# Editing a Minibinder Against a Phage Protein

Our starting design is a helical minibinder of 84 residues, modelled against a phage protein. Every verdict on binding comes from evaluating predicted structures, so structures and outcomes alike are computed, not measured.

Target sequence: MTDTAITHGELCIIAERFLRNNGFKVAFHDRFIAAVSTGEQPDALAFRNLASCLIEAKVSRSDFLADRKKRFRVNPELGMGDWRFFICEPGLISIEELPEGWGLLHVKNGRVYKVWGWPGNAVWSSRKPFKANKQAECDYMYSALRRLQIRGYLPEVYAGIPKILKEAV

Starting design: SDYEARVFSQMTNEQLINIILAIQRRALEEAGYGYTEKEIQDNLDEMRGRREKSSKEELIIILLSQGSGMAQEIKQKYIDAFLQ

Computed backbone of the complex, before any changes:
Amino acid sequence: MTDTAITHGELCIIAERFLRNNGFKVAFHDRFIAAVSTGEQPDALAFRNLASCLIEAKVSRSDFLADRKKRFRVNPELGMGDWRFFICEPGLISIEELPEGWGLLHVKNGRVYKVWGWPGNAVWSSRKPFKANKQAECDYMYSALRRLQIRGYLPEVYAGIPKILKEAV
Amino acid sequence: SDYEARVFSQMTNEQLINIILAIQRRALEEAGYGYTEKEIQDNLDEMRGRREKSSKEELIIILLSQGSGMAQEIKQKYIDAFLQ
């Protein structure tokens, strides 16, 4: 076992799974890369009805401090995500140093803990901390759908749910 | 598969990544946010790190999905250079 804690890639996968298991059923982690004109490359970005959520994974203090200087952090309306969280191991980021509107998630022993800013169930669509760049989000989602279209899977949106029905029989 | 897919399949992963990064650079330059060269290079370095984990099939799908006029111009430049 190395001295290194959880890796960035592991955090991205955990973040995507956490979002998917918490109502954001259309979720992506860092292996999906869409070229958006702002240059933002989300570590996790996910969508539910009427809301989006971005999670940025941090494994070092220097990376966290550098993140604040990115143009889509300085001008938050350029950024994606109506809701935005950092995810890290405990001790890397304190609540007091979070940029305005950002929340915080911790990972300890593979479990995600809601440290700051996670809303109650009814709040996702009505009390958004950010006005996300919706054109960028559309481009991000278009890129995902376009790749499905190239692979021949886009027509599945017209089909029923035959795998679920077949497996249930 | 179409013409682009056949040509891209003959390239190395590094060659395909270079095309993807060239398209990204142009997008950042044209976005109008005044990105410095350091900011552009930092973005491209991050994208390269993510892309180096991709299979050739994934890289080709990404390039096929990029159909803007700017992206097509860049893809054609690299295709022409590769075929010479």

The binder's third helix and the loop before it lie along the target's loop from Ile33 to Asp43, also reaching Lys70 and Arg71. Its fourth helix rests against a target helix bearing Arg146, Arg147, Ile150 and Arg151. Each round edits the parent sequence, meaning the best design so far. Edited residues always belong to the binder.

## Round 1

In the third helix, Glu46 packs on the target's Gln41, forms a salt bridge with Lys70 and lies near the like-charged Asp43. What happens if we change glutamate 46 to serine?

Prediction: Predicted affinity is much lower, so the parent stays. Serine only grazes Gln41, and losing the bridge to Lys70 probably outweighs any relief from repulsion.

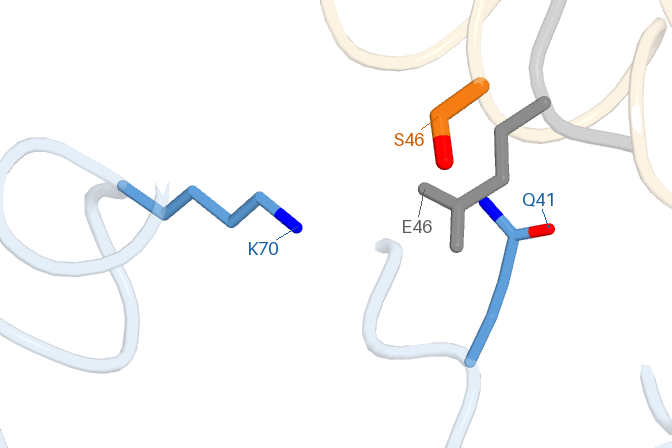
Glutamate 46 to serine, with the old side chain gray, the new one orange, and the target's Gln41 and Lys70 blue. In every panel, a dashed line is a polar contact in that particular model; the text goes by what most predictions agree on, which may be fewer bonds.

## Round 2

Gln24, in the second helix, brushes the target's Ala35, Val36 and Gly39. What follows from changing glutamine 24 to glutamate?

Prediction: The edit is predicted to be strongly deleterious and is dropped. No reliable binding pose emerges. Glutamate cannot donate hydrogen bonds as glutamine does, and its charge may suit this uncharged stretch poorly.

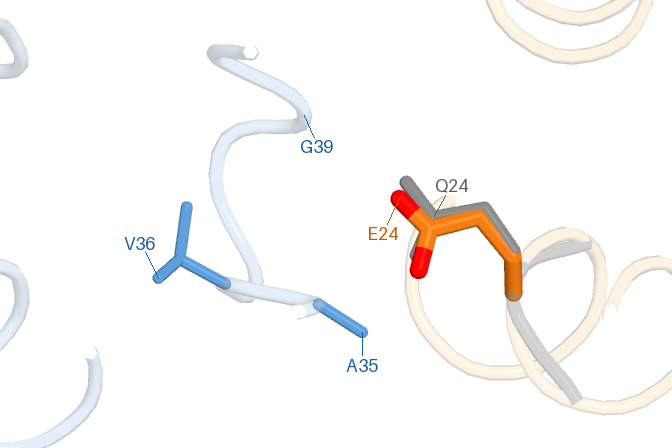
Glutamine 24 to glutamate, overlaid on the parent's pose near target Ala35, Val36 and Gly39.

## Round 3

Take isoleucine 19 to methionine, tyrosine 35 to phenylalanine, glutamate 39 to glutamine and isoleucine 61 to aspartate. Ile19 has no consistent target contact. Tyr35 hydrogen-bonds to the target's Thr38 backbone and packs on Thr38 and Arg71, Glu39 pairs with Arg71, and Ile61 packs on Arg147, Ile150 and Arg151. How does the combination fare?

Prediction: The modelled interface deteriorates sharply, and the parent stands. The binder cannot be placed with confidence. Removing both the tyrosine hydroxyl and the charge facing Arg71 may matter, but no edit can be blamed alone.

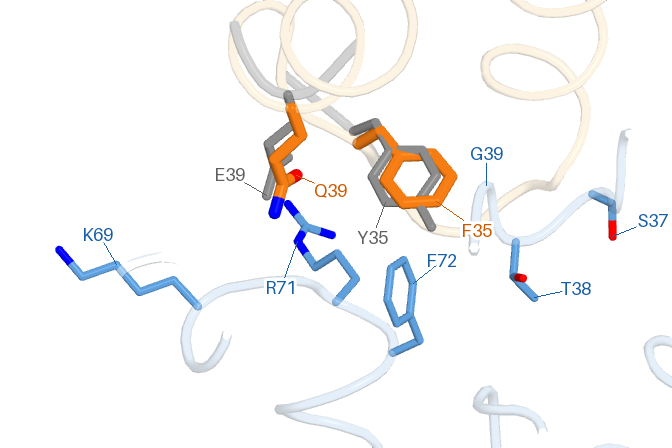
Tyrosine 35 to phenylalanine and glutamate 39 to glutamine, overlaid on the parent's pose near target Thr38 and Arg71.

## Round 4

Return to Gln24 and its light touch on the target's Ala35, Val36 and Gly39. What about glutamine 24 to phenylalanine?

Prediction: Predicted affinity is far lower, and glutamine stays. The pose is again uncertain. The ring may crowd the loop, and like glutamate it lacks a hydrogen-bond donor.

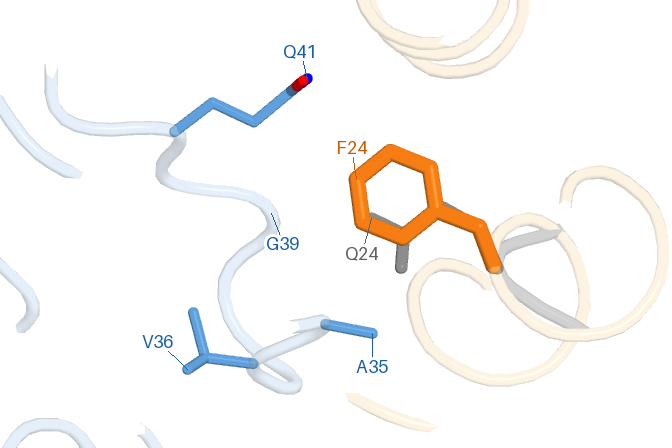
Glutamine 24 to phenylalanine, overlaid on the parent's pose near target Ala35, Val36, Gly39 and Gln41.

## Round 5

Consider glutamate 46 to leucine, methionine 47 to serine, glutamate 58 to tyrosine and serine 65 to arginine. Glu46 pairs with the target's Lys70 and, like Met47, packs on Gln41. Glu58 skims Arg31, and Ser65 rests on Arg146. What do you expect?

Prediction: The set is predicted to be deleterious and is discarded. The binder docks differently, with Ser47 hydrogen-bonding to the target's Glu96, Tyr58 to Glu100, and Arg65 to the Arg127 and Lys128 backbone. Losing two acids and adding an arginine plausibly disfavors the original, positively charged site.

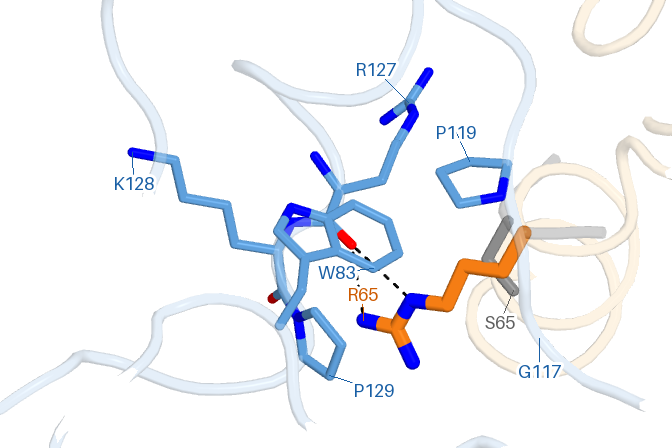
Serine 65 to arginine, with the parent overlaid on the variant's pose near target Trp83, Arg127, Lys128 and Pro129.

## Round 6

Leu28, in the second helix, makes glancing contact with the target's Ser37, Thr38 and Gly39. How does leucine 28 to isoleucine compare?

Prediction: The modelled interface improves, and this becomes the parent sequence. Ile28 itself only brushes Ser37 and Gly39. However, the binder's Gln24 now hydrogen-bonds to the Val36 backbone, its Asn43 packs on Gly39, and its Glu46 moves away from Gln41 and Asp43. The benefit may come from a subtle reseating of the helices.

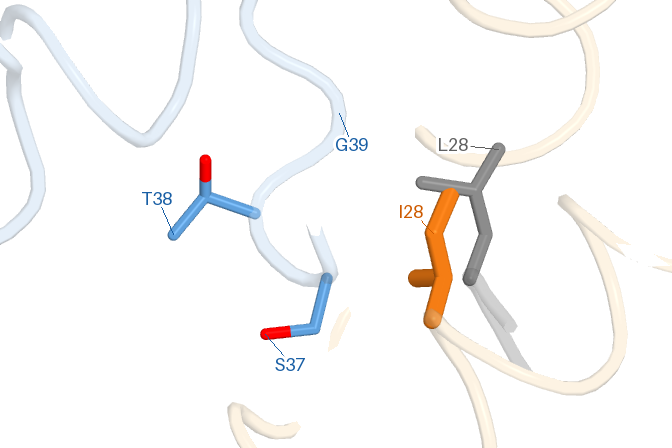
Leucine 28 to isoleucine, beside target Ser37, Thr38 and Gly39.

## Round 7

In the fourth helix, Ser65 packs on the target's Arg146. What comes of changing serine 65 to asparagine?

Prediction: Predicted affinity is lower, so serine remains. Asn65 keeps the Arg146 contact and adds packing and a hydrogen bond with Ser143. These contacts do not explain the decline.

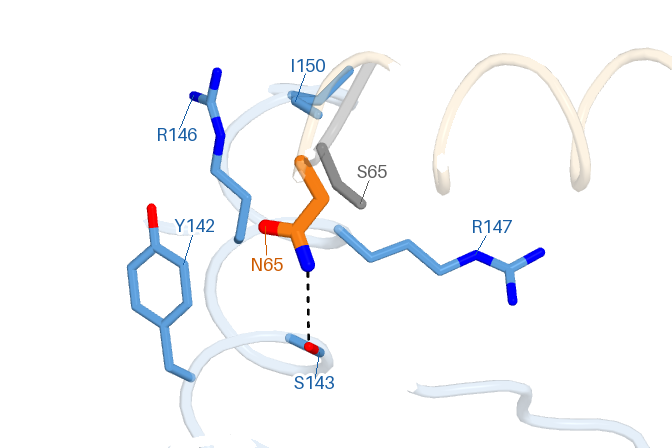
Serine 65 to asparagine, beside target Ser143, Arg146 and Arg147.

## Round 8

Now take alanine 27 to methionine, isoleucine 28 to arginine, asparagine 43 to serine and arginine 50 to leucine. Ala27 and Ile28 skim the target's Ser37, and Asn43 hydrogen-bonds to the Gly39 backbone. Arg50 packs on Ile33 and Gln41, bonds to the Gln41 and Pro42 backbone, and pairs with Asp43. Where does this lead?

Prediction: These edits are predicted to be highly deleterious, and none is kept. No dependable pose is found. Leucine cannot reproduce the polar network of Arg50, a likely contributor, though the edits are not tested separately.

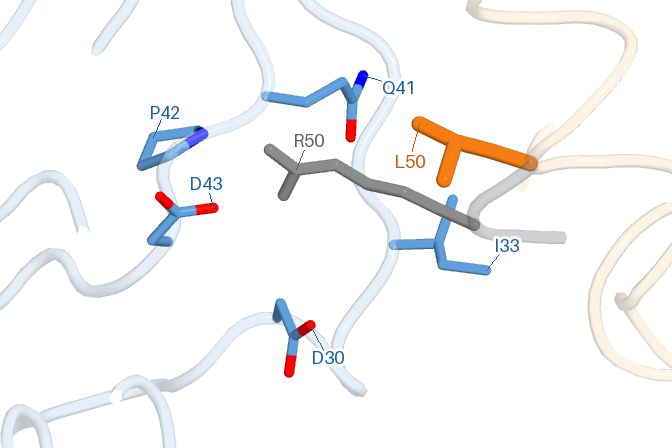
Arginine 50 to leucine, with target Ile33, Gln41, Pro42 and Asp43.

## Round 9

The binder's loop residue Tyr35 packs on the target's Thr38 and Arg71 and hydrogen-bonds to the Thr38 backbone. What does tyrosine 35 to tryptophan do?

Prediction: The modelled interface deteriorates, and tyrosine stays. Trp35 packs on Thr38, Gly39 and Arg71, and the binder's Glu58 gains a salt bridge with Arg31, but the Thr38 hydrogen bond disappears. The hydroxyl, which phenylalanine also lacks, seems to matter more than ring size.

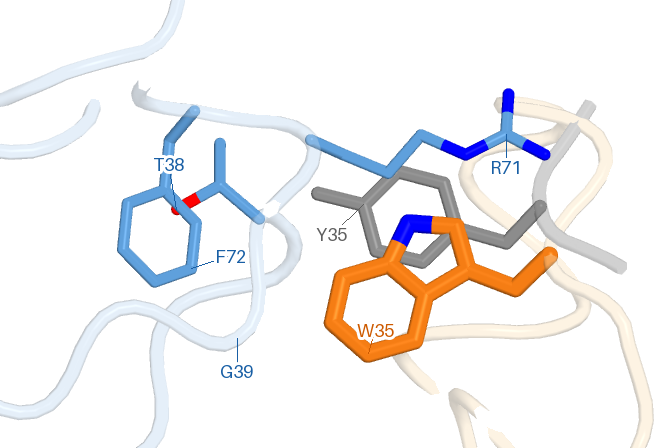
Tyrosine 35 to tryptophan, beside target Thr38, Gly39 and Arg71.

## Round 10

Try lysine 38 to glutamate, glutamate 39 to aspartate, isoleucine 61 to aspartate and serine 65 to aspartate. Lys38 has no lasting target contact, Glu39 pairs with the target's Arg71, Ile61 packs on Arg147 and Arg151, and Ser65 on Arg146. How does the more acidic binder fare?

Prediction: The combination is predicted to be neutral, so the parent is retained. Asp39 keeps the Arg71 bridge, while Asp61 pairs with Arg151 and Asp65 with Arg147. Lost backbone hydrogen bonds to Arg71 and Pro42 may offset the new pairs.

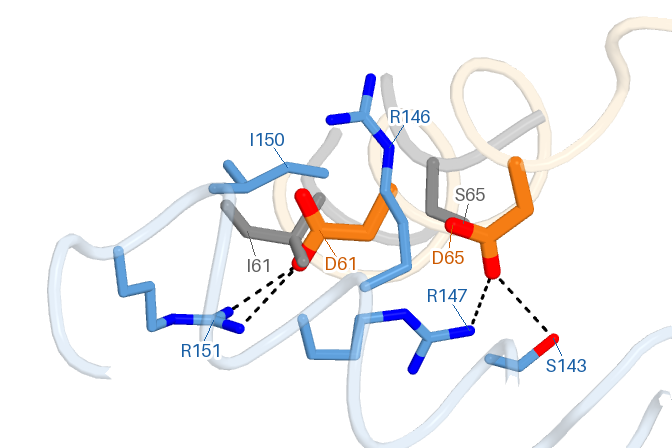
Serine 65 to aspartate and isoleucine 61 to aspartate, facing target Ser143, Arg146, Arg147 and Arg151.

## Round 11

Next come tyrosine 33 to leucine, glycine 34 to aspartate, methionine 47 to leucine and arginine 51 to tyrosine. Tyr33 packs on the target's Thr38 and Leu78 and, like Gly34, makes a backbone hydrogen bond with Arg71. Met47 rests on Gln41, while Arg51 packs on Ile33 and bonds to its backbone, close to Arg147. What is the net effect?

Prediction: Predicted affinity is about the same, and the parent continues. Leu33 preserves the tyrosine's contacts, Leu47 adds Ala35, and Tyr51 still packs on Ile33, but Asp34 only grazes Arg71. Added packing may balance lost hydrogen bonds.

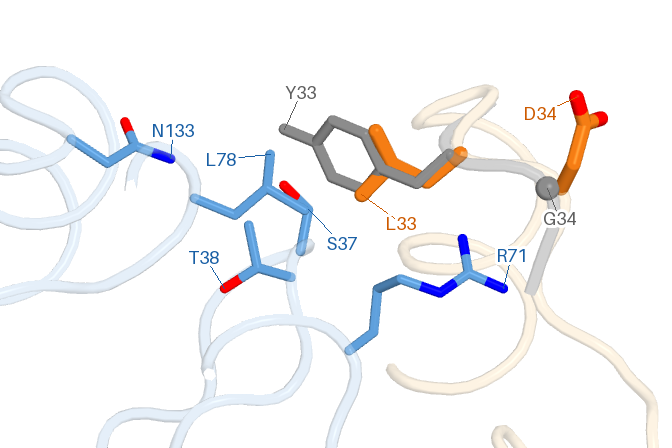
Tyrosine 33 to leucine and glycine 34 to aspartate, near target Thr38, Arg71 and Leu78.

## Round 12

Asn43 packs on the target's Gly39 and hydrogen-bonds to its backbone, while Gly67, just past the fourth helix, has no regular partner. What if we change asparagine 43 to isoleucine and glycine 67 to aspartate?

Prediction: The pair is predicted to be beneficial and is carried forward. Ile43 packs on Gly39 and makes a backbone hydrogen bond with Gln41. Asp67 hydrogen-bonds to Tyr142 and pairs with Arg146. That new anchor is a plausible cause, though either edit could contribute.

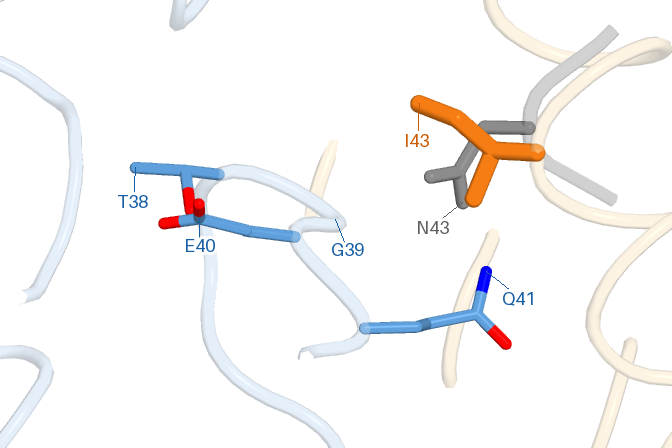
Asparagine 43 to isoleucine, beside target Thr38, Gly39, Glu40 and Gln41.

## Round 13

Consider isoleucine 43 to valine, arginine 51 to leucine, isoleucine 61 to phenylalanine and serine 65 to aspartate. Ile43 contacts the target's Gly39 and Gln41, Arg51 packs on Ile33, Ile61 on Arg147, Ile150 and Arg151, and Ser65 on Arg146. Which way does this go?

Prediction: Predicted affinity is higher, and all four edits join the parent sequence. Val43, Leu51 and Phe61 keep their predecessors' packing partners, though the bond from position 43 to Gln41 is lost. Asp65 hydrogen-bonds to Ser143 and forms a salt bridge with Arg147, which asparagine cannot do. Better charge matching may help, but the credit belongs to the group.

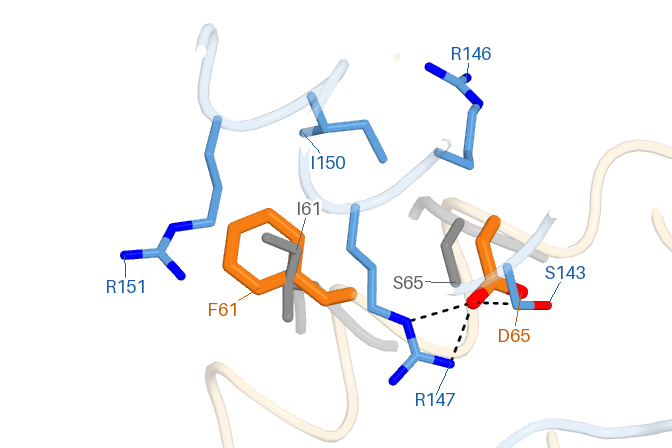
Serine 65 to aspartate and isoleucine 61 to phenylalanine, facing target Ser143, Arg146, Arg147, Ile150 and Arg151.

## Round 14

Tyr33 now packs on the target's Ser37, Thr38 and Leu78, with a hydrogen bond to Ser37 and a backbone one with Arg71. What about tyrosine 33 to methionine?

Prediction: The modelled interface holds roughly level, and tyrosine is retained. Met33 loses both hydrogen bonds but still packs on Thr38 and Leu78, suggesting that those bonds are dispensable.

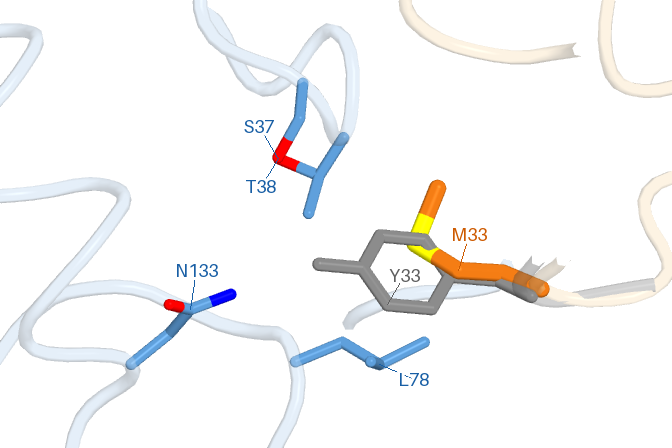
Tyrosine 33 to methionine, near target Ser37, Thr38 and Leu78.

## Round 15

Tyr33 has those same partners, while Asp65 contacts the target's Ser143 and Arg146 and pairs with Arg147. What follows from tyrosine 33 to threonine with aspartate 65 to glutamate?

Prediction: Together they are predicted to be neutral, leaving the parent in place. Thr33 retains only Leu78, and Glu65 loses the Ser143 hydrogen bond but keeps the Arg147 bridge. Charge may count for more than length at position 65.

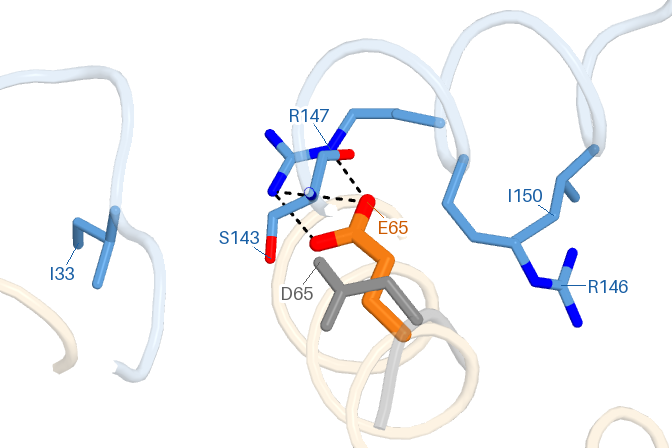
Aspartate 65 to glutamate, facing target Ser143, Arg146 and Arg147.

## Round 16

Val43 packs on the target's Gly39, and Phe61 on Arg147, Ile150 and Arg151. How do valine 43 to threonine and phenylalanine 61 to aspartate compare?

Prediction: Predicted affinity is essentially unchanged, and neither edit is adopted. Thr43, shaped like valine, still packs on Gly39. Asp61 gives up Ile150 but pairs with Arg151, perhaps an even trade, while the binder's loop loses its backbone bonds with Arg71.

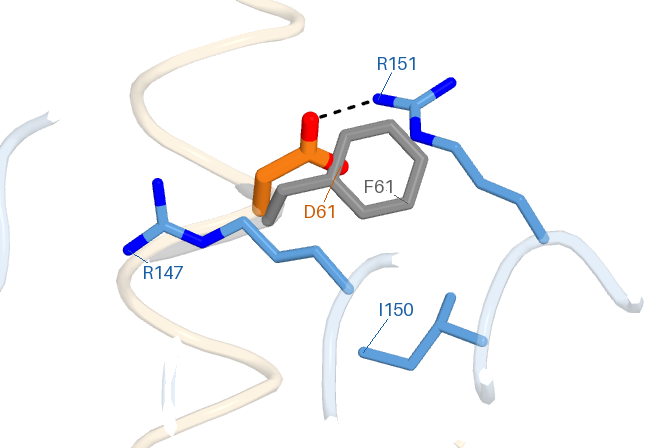
Phenylalanine 61 to aspartate, beside target Arg147, Ile150 and Arg151.

## What the target wants from a binder

The best design comes from round 13 and carries Ile28, Val43, Leu51, Phe61, Asp65 and Asp67. Its interface is confidently modelled, and its predicted affinity is far higher than that of the starting design.

Final design: SDYEARVFSQMTNEQLINIILAIQRRAIEEAGYGYTEKEIQDVLDEMRGRLEKSSKEELIFILLDQDSGMAQEIKQKYIDAFLQ

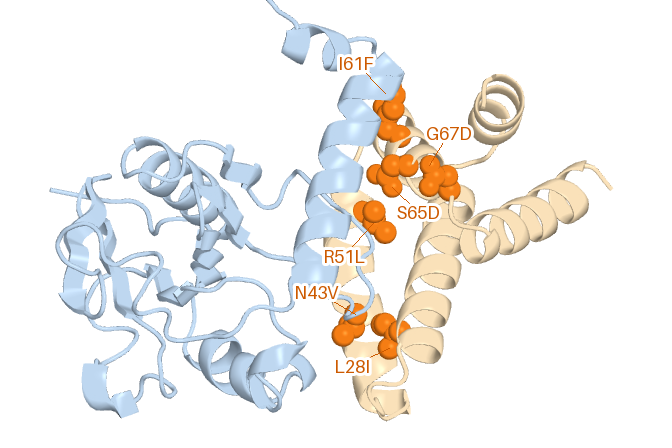
The final complex, with the target pale blue, the binder pale orange, and side chains that differ from the start as orange spheres.

Along the target's loops, the predictions favor precise polar partners: the binder's Gln24 for the Val36 backbone, Tyr35 for the Thr38 backbone, and Glu46 for Lys70. They also favor isoleucine over leucine at 28. An acid at 39 facing Arg71 and Arg50 facing Asp43 look worth keeping, though both are only altered in groups.

Against the target's arginine-rich helix, the favored designs place acids at 65 and 67, pairing with Arg147 and Arg146. Position 61 appears to accept either hydrophobic packing or an acid that reaches Arg151. Position 33 tolerates several side chains that touch Leu78, position 43 suits a branched one against Gly39, and leucine at 51 covers the target's Ile33.

The predictions argue against glutamate or phenylalanine at 24, tryptophan at 35, serine at 46 and asparagine at 65. More tentatively, they discourage removing acids from, or adding positive charge to, the surface that faces the target's lysine and arginines.